# Changing a minibinder against a ferredoxin-type protein

The target was a 2Fe-2S ferredoxin-type domain-containing protein from a Chloroflexota bacterium.

Target sequence: MSDMAAPSSETDRVKLRYGDEDLVSRRGQRLLDAILSAGIDHRHVCGGHGFCTSCRVEVVAGSEALSPVSSLERERLGLEAGRLRLACQTVIQGNASIRVPEVAAPRFSPFEDD

Starting binder: SLQYLFERWMKVFSPNSPAFMKGVKIMDYMADLPSREEEIEAAEETIRYLDKRSKDPDYRKLMILFEEFRYELNQ

Folding the sequences together gives this model.
Amino acid sequence: MSDMAAPSSETDRVKLRYGDEDLVSRRGQRLLDAILSAGIDHRHVCGGHGFCTSCRVEVVAGSEALSPVSSLERERLGLEAGRLRLACQTVIQGNASIRVPEVAAPRFSPFEDD
Amino acid sequence: SLQYLFERWMKVFSPNSPAFMKGVKIMDYMADLPSREEEIEAAEETIRYLDKRSKDPDYRKLMILFEEFRYELNQ
């Protein structure tokens, strides 16, 4: 009994829905890495370093199956943190559904000195 | 591309630099623009913004990188 190897790669496999696409990912995988490994050209201007918000996603379902929202994400996303996540700062822990958020809200201008 | 600009940025500035963070904010803003025309306009606005502050050598360096980016966009 004690020497039986029970775990297989199938027990770590989770389902990630990106928009209308179903992707295969694993528990503990960074969300951005799962997206890019599927061949999806998801925006990540800062290279996944957490300096920007270009890798943001909207959580459609399964927020409890994602790593807790980090302090970095709260700083970058403000009141939208939780509804939005930074894919580079999010770890997959179970089945979830995400999508690219619509760019509809006014953006804070980077050209103001104050 | 903005990804390429960021990679060059990382070679010129440390993340502790205020000029680094201003540049990141500008690139993040540009990432959501819907057209190449708007990227060119934002690059031009960026250059004007930095030129007004170009006595700071870090902002002058930043301006030069965005001048190169604007040139690439027009190719």

Every structure and outcome here was predicted by computation, and none was measured.

## Step 1: W9L/E45R

We begin with binder W9, which had no lasting target contact, and E45, which rested against target F111. In summary, W9L/E45R was a predicted improvement and became the running best.

L9 also lacked a partner, and R45 stayed against F111. Binder Q3 gained hydrogen bonds to target H44, while binder I26 left F111. The new bonds may have helped, but neither change was tested alone.

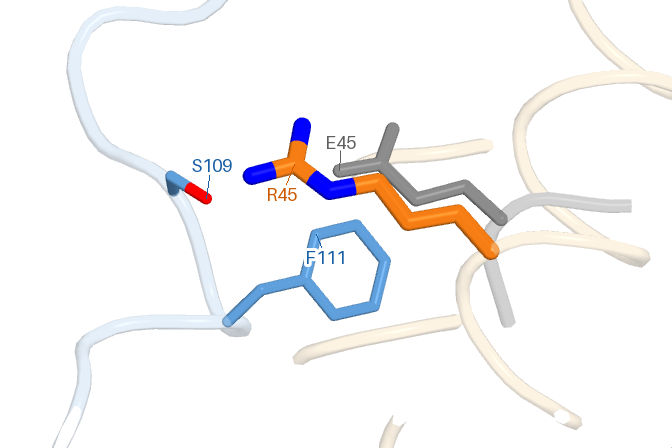
E45R near target S109 and F111, with the old side chain gray, the new one orange and target residues blue. Each close-up shows one of several predicted models, with close polar atoms joined by dashes; the discussion ignores those that don't recur across predictions.

## Step 2: L2Y/F6W/K22F/R45N

Let's talk about L2Y/F6W/K22F/R45N. Binder L2 and F6 shared target V45, and F6 also met C46 and F51. Binder K22 hydrogen-bonded to the target's P110 backbone, and R45 touched F111. The changes badly hurt predicted binding.

No reliable binding arrangement emerged, so contacts could not tell us why.

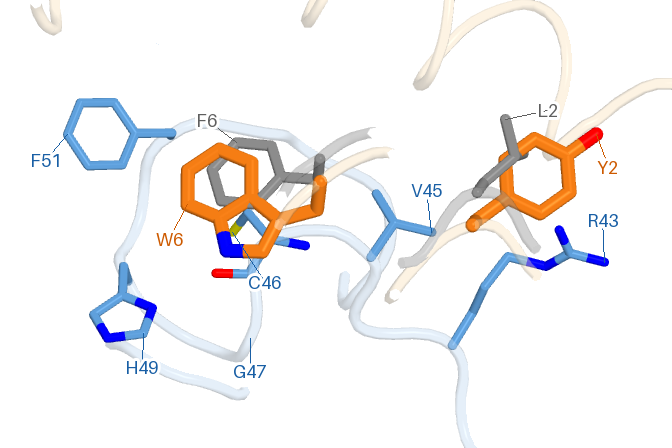
F6W and L2Y with target V45, C46 and F51.

## Step 3: F6P/V24F

Binder F6 covered target V45, C46 and F51, while binder V24 touched F51 and C52. When we examined predicted binding for F6P/V24F, the result was rough parity with the running best, which stayed in place.

P6 kept only V45, and binder Q3 lost its contacts, but F24 reached the very residues F6 had covered. Perhaps a ring on the second helix compensated for the one removed from the first.

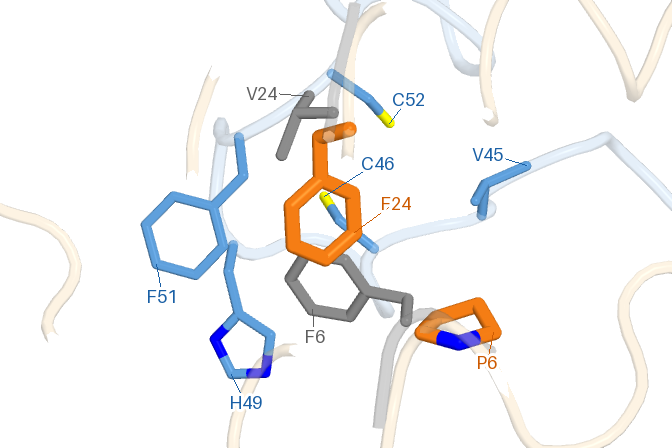
V24F and F6P with target V45, C46, F51 and C52.

## Step 4: F20L/A31E

On the binder's second helix, F20 lay against target F51, and A31 grazed target R43 and V45. The predicted verdict on F20L/A31E was a setback.

E31 formed a salt bridge and a backbone hydrogen bond with R43, but L20 hardly reached F51, and binder D28 lost its bond to target S54. Those losses may have outweighed the new charge pair.

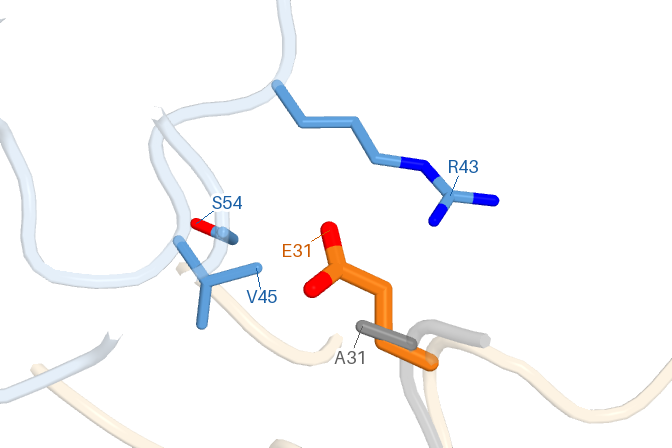
A31E with target R43, V45 and S54.

## Step 5: F20L/M21R/D28E

Now consider F20L/M21R/D28E. Binder F20 and, faintly, M21 touched target F51, while binder D28 hydrogen-bonded to target T53 and S54. This combination hurt modelled binding.

Neither L20 nor R21 held a contact, and E28 bonded to T53 but not S54. Uncovering F51 and lengthening the acid were both plausible costs.

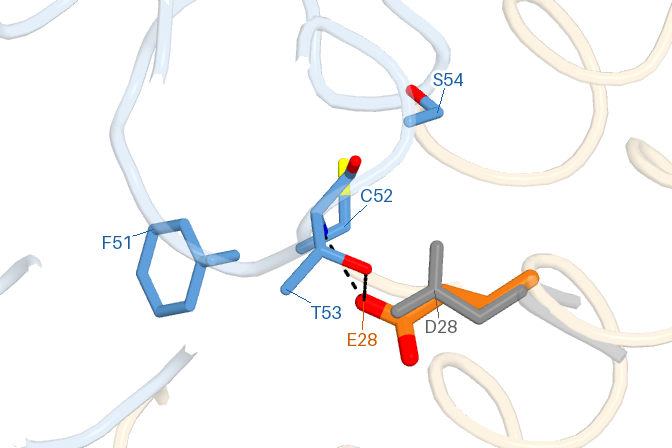
D28E with target C52, T53 and S54.

## Step 6: F20M/K22I/A31Y/R45K

Binder F20 and R45 met target F51 and F111 respectively, K22 bonded to target P110, and A31 brushed target R43 and V45. For F20M/K22I/A31Y/R45K, computed binding showed a large loss relative to the running best.

The binder could not be placed with confidence, leaving the cause unresolved.

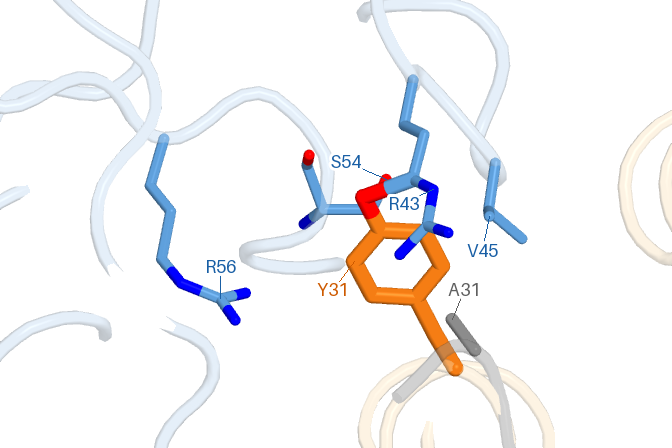
A31Y with target R43, V45, S54 and R56.

## Step 7: M10R

M10, on the binder's first helix, only skimmed target F51. In short, M10R was a predicted improvement, and it was carried forward.

R10 made just a glancing contact with target H49, too little to explain the gain. Possibly a charged side chain suited the rim of the interface better than a greasy one.

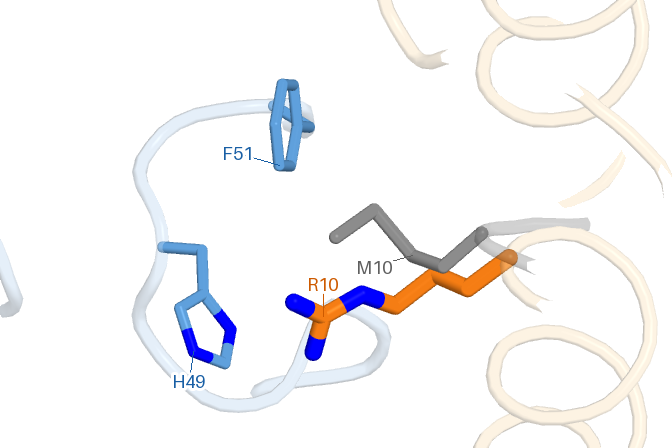
M10R with target H49 and F51.

## Step 8: M21Y/D32F/Y49A

Let's turn to M21Y/D32F/Y49A. Binder M21 grazed target F51 and R76, D32 formed salt bridges with target R43 and R56, and Y49 leaned on target F111. Predicted binding suffered greatly.

Y21 remained peripheral, and A49 scarcely reached F111. F32 touched a broader patch but could not pair with the arginines' charges, and other polar links to the target's tail disappeared. Extra surface apparently could not replace what was lost.

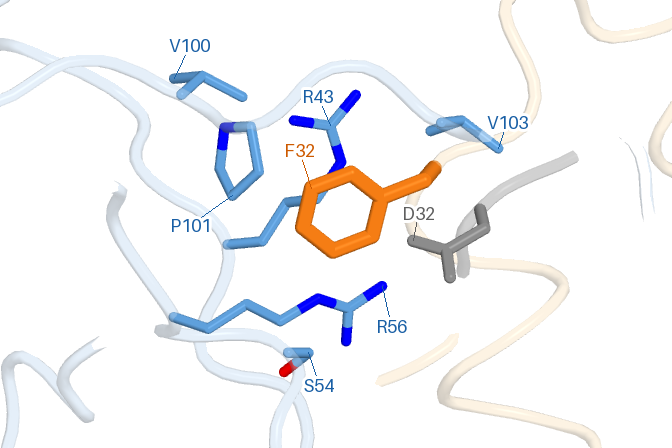
D32F with target R43, R56 and V103.

## Step 9: K22N

Binder K22 reached from the second helix to hydrogen-bond with the backbone of target P110. For K22N, the binding prediction was a loss relative to the running best.

N22 held no contact, although binder I26 and Y29 picked up target F111 and S109 respectively. Asparagine was probably too short to make lysine's bond.

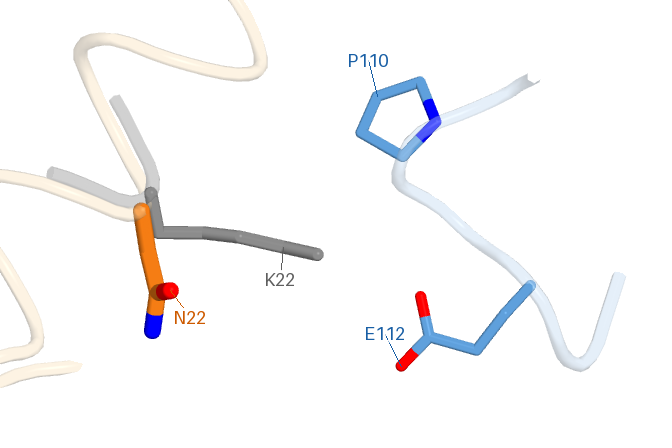
K22N with target P110 and E112.

## Step 10: Q3M/D28Q

Binder Q3 hydrogen-bonded to target H44, and D28 to target T53 and S54. Summing up Q3M/D28Q, the prediction was a major setback.

M3 touched H44 and V45 without hydrogen bonds, and Q28 kept T53 but lost C52 and S54. Aspartate's short, charged side chain likely fitted that loop's backbone better, though either change could have been costly.

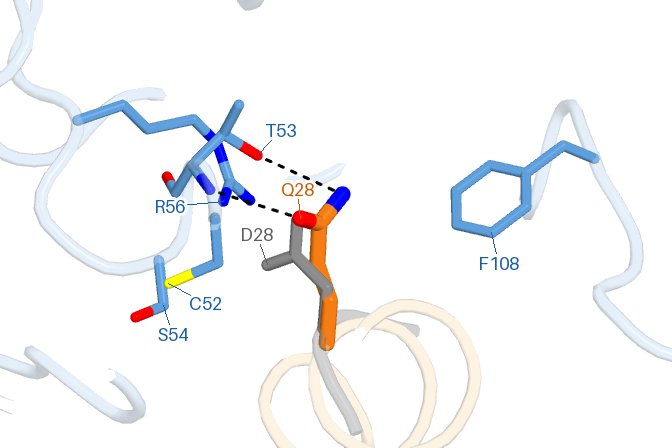
D28Q with target C52, T53 and S54.

## Step 11: F6M/V24A

Let's look at F6M/V24A. Binder F6 sat against target C46 and F51, and V24 against target F51 and C52. The pair sharply weakened predicted binding.

M6 retained only C46, and A24 made little contact with F51. Unlike in step 3, no replacement ring arrived, so this hydrophobic patch was probably left poorly covered.

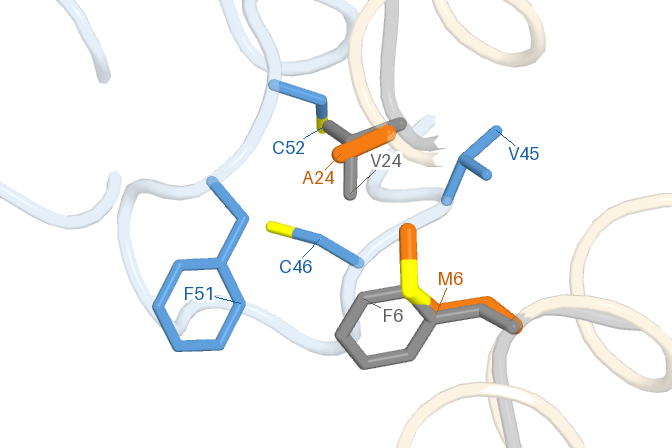
F6M and V24A with target C46, F51 and C52.

## Step 12: L2E/V24S

Binder L2 covered target V45, while V24 met target F51 and C52. We examined modelled binding for L2E/V24S and found a steep drop from the running best.

E2 and S24 kept only faint contacts, and the hydrogen bonds to target H44 and S54 vanished. Polar side chains seemed ill suited to this greasy surface.

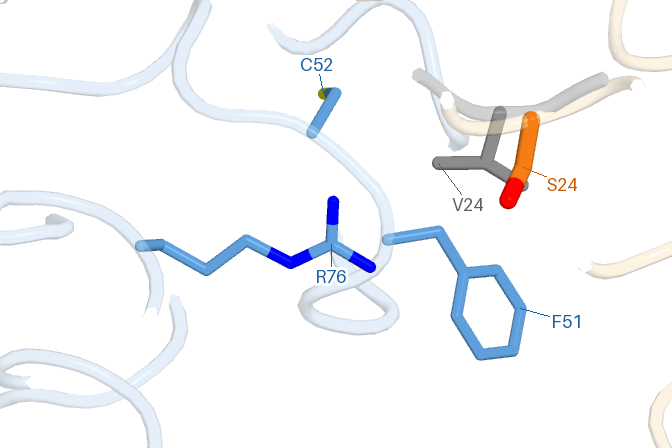
V24S with target F51, C52 and R76.

## Step 13: K25H/A31I

Binder K25 lightly touched target F108 and P110, and A31's backbone bonded to target R43. Overall, K25H/A31I was a predicted setback.

H25 brushed only P110. I31 kept its bond and pressed against target S54, while binder D28 lost its S54 bond and Q3 its H44 bonds. As in step 4, a larger residue at 31 may have crowded the loop.

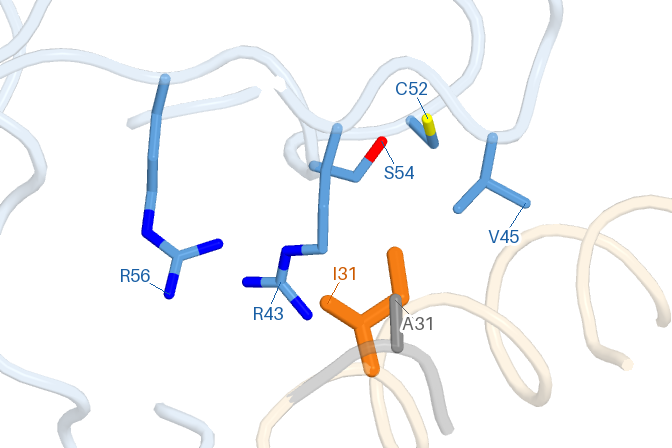
A31I with target R43, V45 and S54.

## Step 14: I26L/D28E/D32E

Take I26L/D28E/D32E. Binder I26 touched target P110, D28 bonded to target T53 and S54, and D32 paired with target R43 and R56. These changes severely hurt computed binding.

L26 added target F111, but E28 lost S54, and E32 kept only R56. Since the charges were unchanged, side-chain length probably mattered.

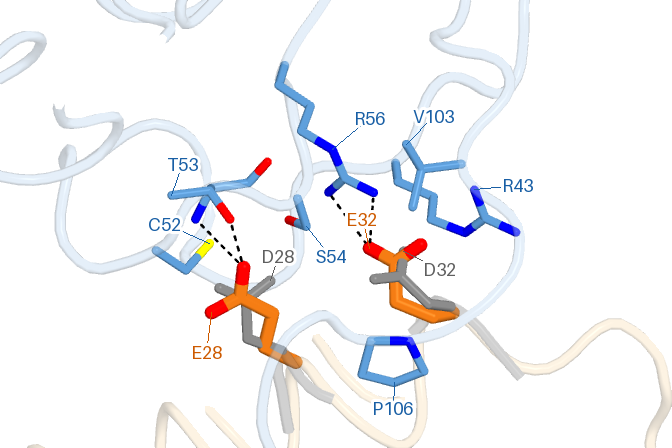
D28E and D32E with target R43, T53, S54 and R56.

## Step 15: K25R/T46S/S54A

Binder K25 skimmed target F108 and P110, T46 touched target F111, and the binder's own S54, in a loop, had no regular partner. Predicted binding for K25R/T46S/S54A showed a gain over the running best, and all three were kept.

R25 settled against F108, S46 retained F111, and binder Y49 and R53 engaged target D114 as R45 released it. Arginine's flat end group may have suited the F108 ring, but its contribution was not isolated.

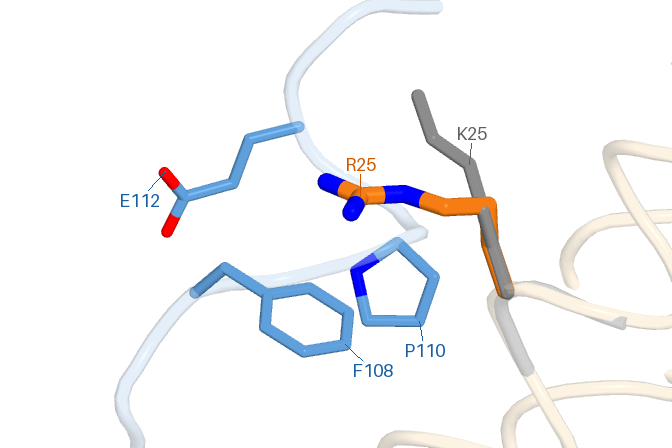
K25R with target F108, P110 and E112.

## Step 16: F13I/E39K/K55S/E68D

Binder F13 and K55 lay in loops, E39 in the third helix and E68 in the fourth, all without sustained target contact. In summary, F13I/E39K/K55S/E68D was a predicted improvement and became the running best.

None of the new residues engaged the target either. Elsewhere, binder F6 and M27 gained target V45, and M21 met target F51 as P15 left it. The effect was presumably indirect, and the contacts did not settle its source.

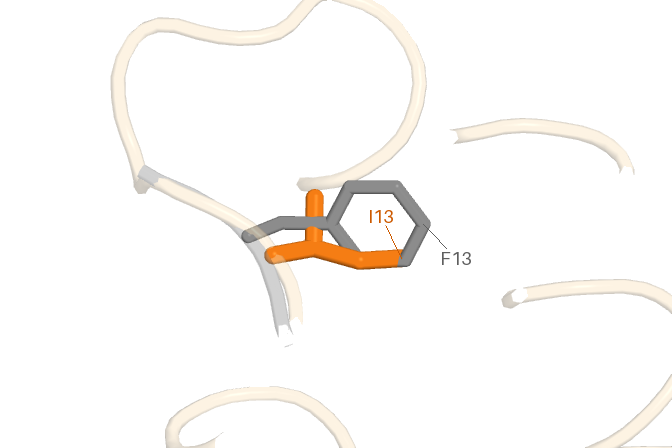
F13I, with no target residue near enough to draw.

## The overall best design

The best design carried W9L/M10R/F13I/K25R/E39K/E45R/T46S/S54A/K55S/E68D. It was predicted to be far better than the start, with a confidently modelled interface.

Final binder: SLQYLFERLRKVISPNSPAFMKGVRIMDYMADLPSREEKIEAAERSIRYLDKRASDPDYRKLMILFEDFRYELNQ

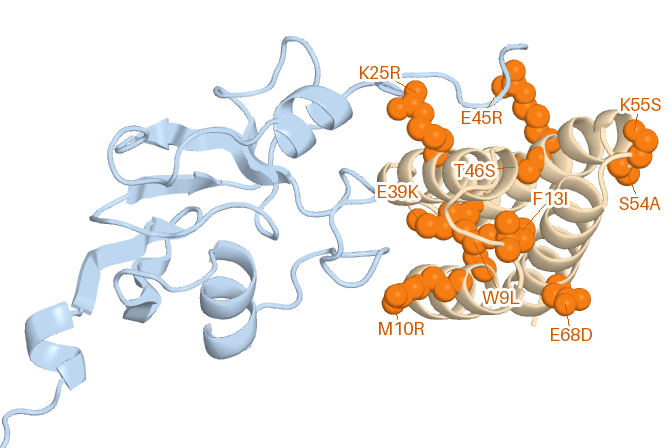
The final complex, with the target pale blue, the binder pale orange and side chains that differ from the start as orange spheres.

## What the predictions favored

So what did this target want? First, the predictions favored hydrophobic cover over target V45, C46, F51 and C52, supplied by binder L2, F6, F20, M21, V24 and M27, with Q3 hydrogen-bonding to neighboring target H44.

Second, they favored short acids: binder D28 for target T53 and S54, and D32 for target R43, R56 and R107. Between them, binder position 31 fared best as a small alanine.

Third, they favored a grip on the target's tail. The binder's long K22 reached the P110 backbone, R25 and aromatic Y29 met F108, and R53 paired with D113. Binder I26, Y29, R45, S46 and Y49 surrounded target F111.

The predictions argued against uncovering target F51, putting polar residues at binder positions 2 and 24, enlarging 31, or replacing either aspartate, even with glutamate. Those lessons were inferred from combined changes, whereas the predicted cost of shortening K22 was seen on its own.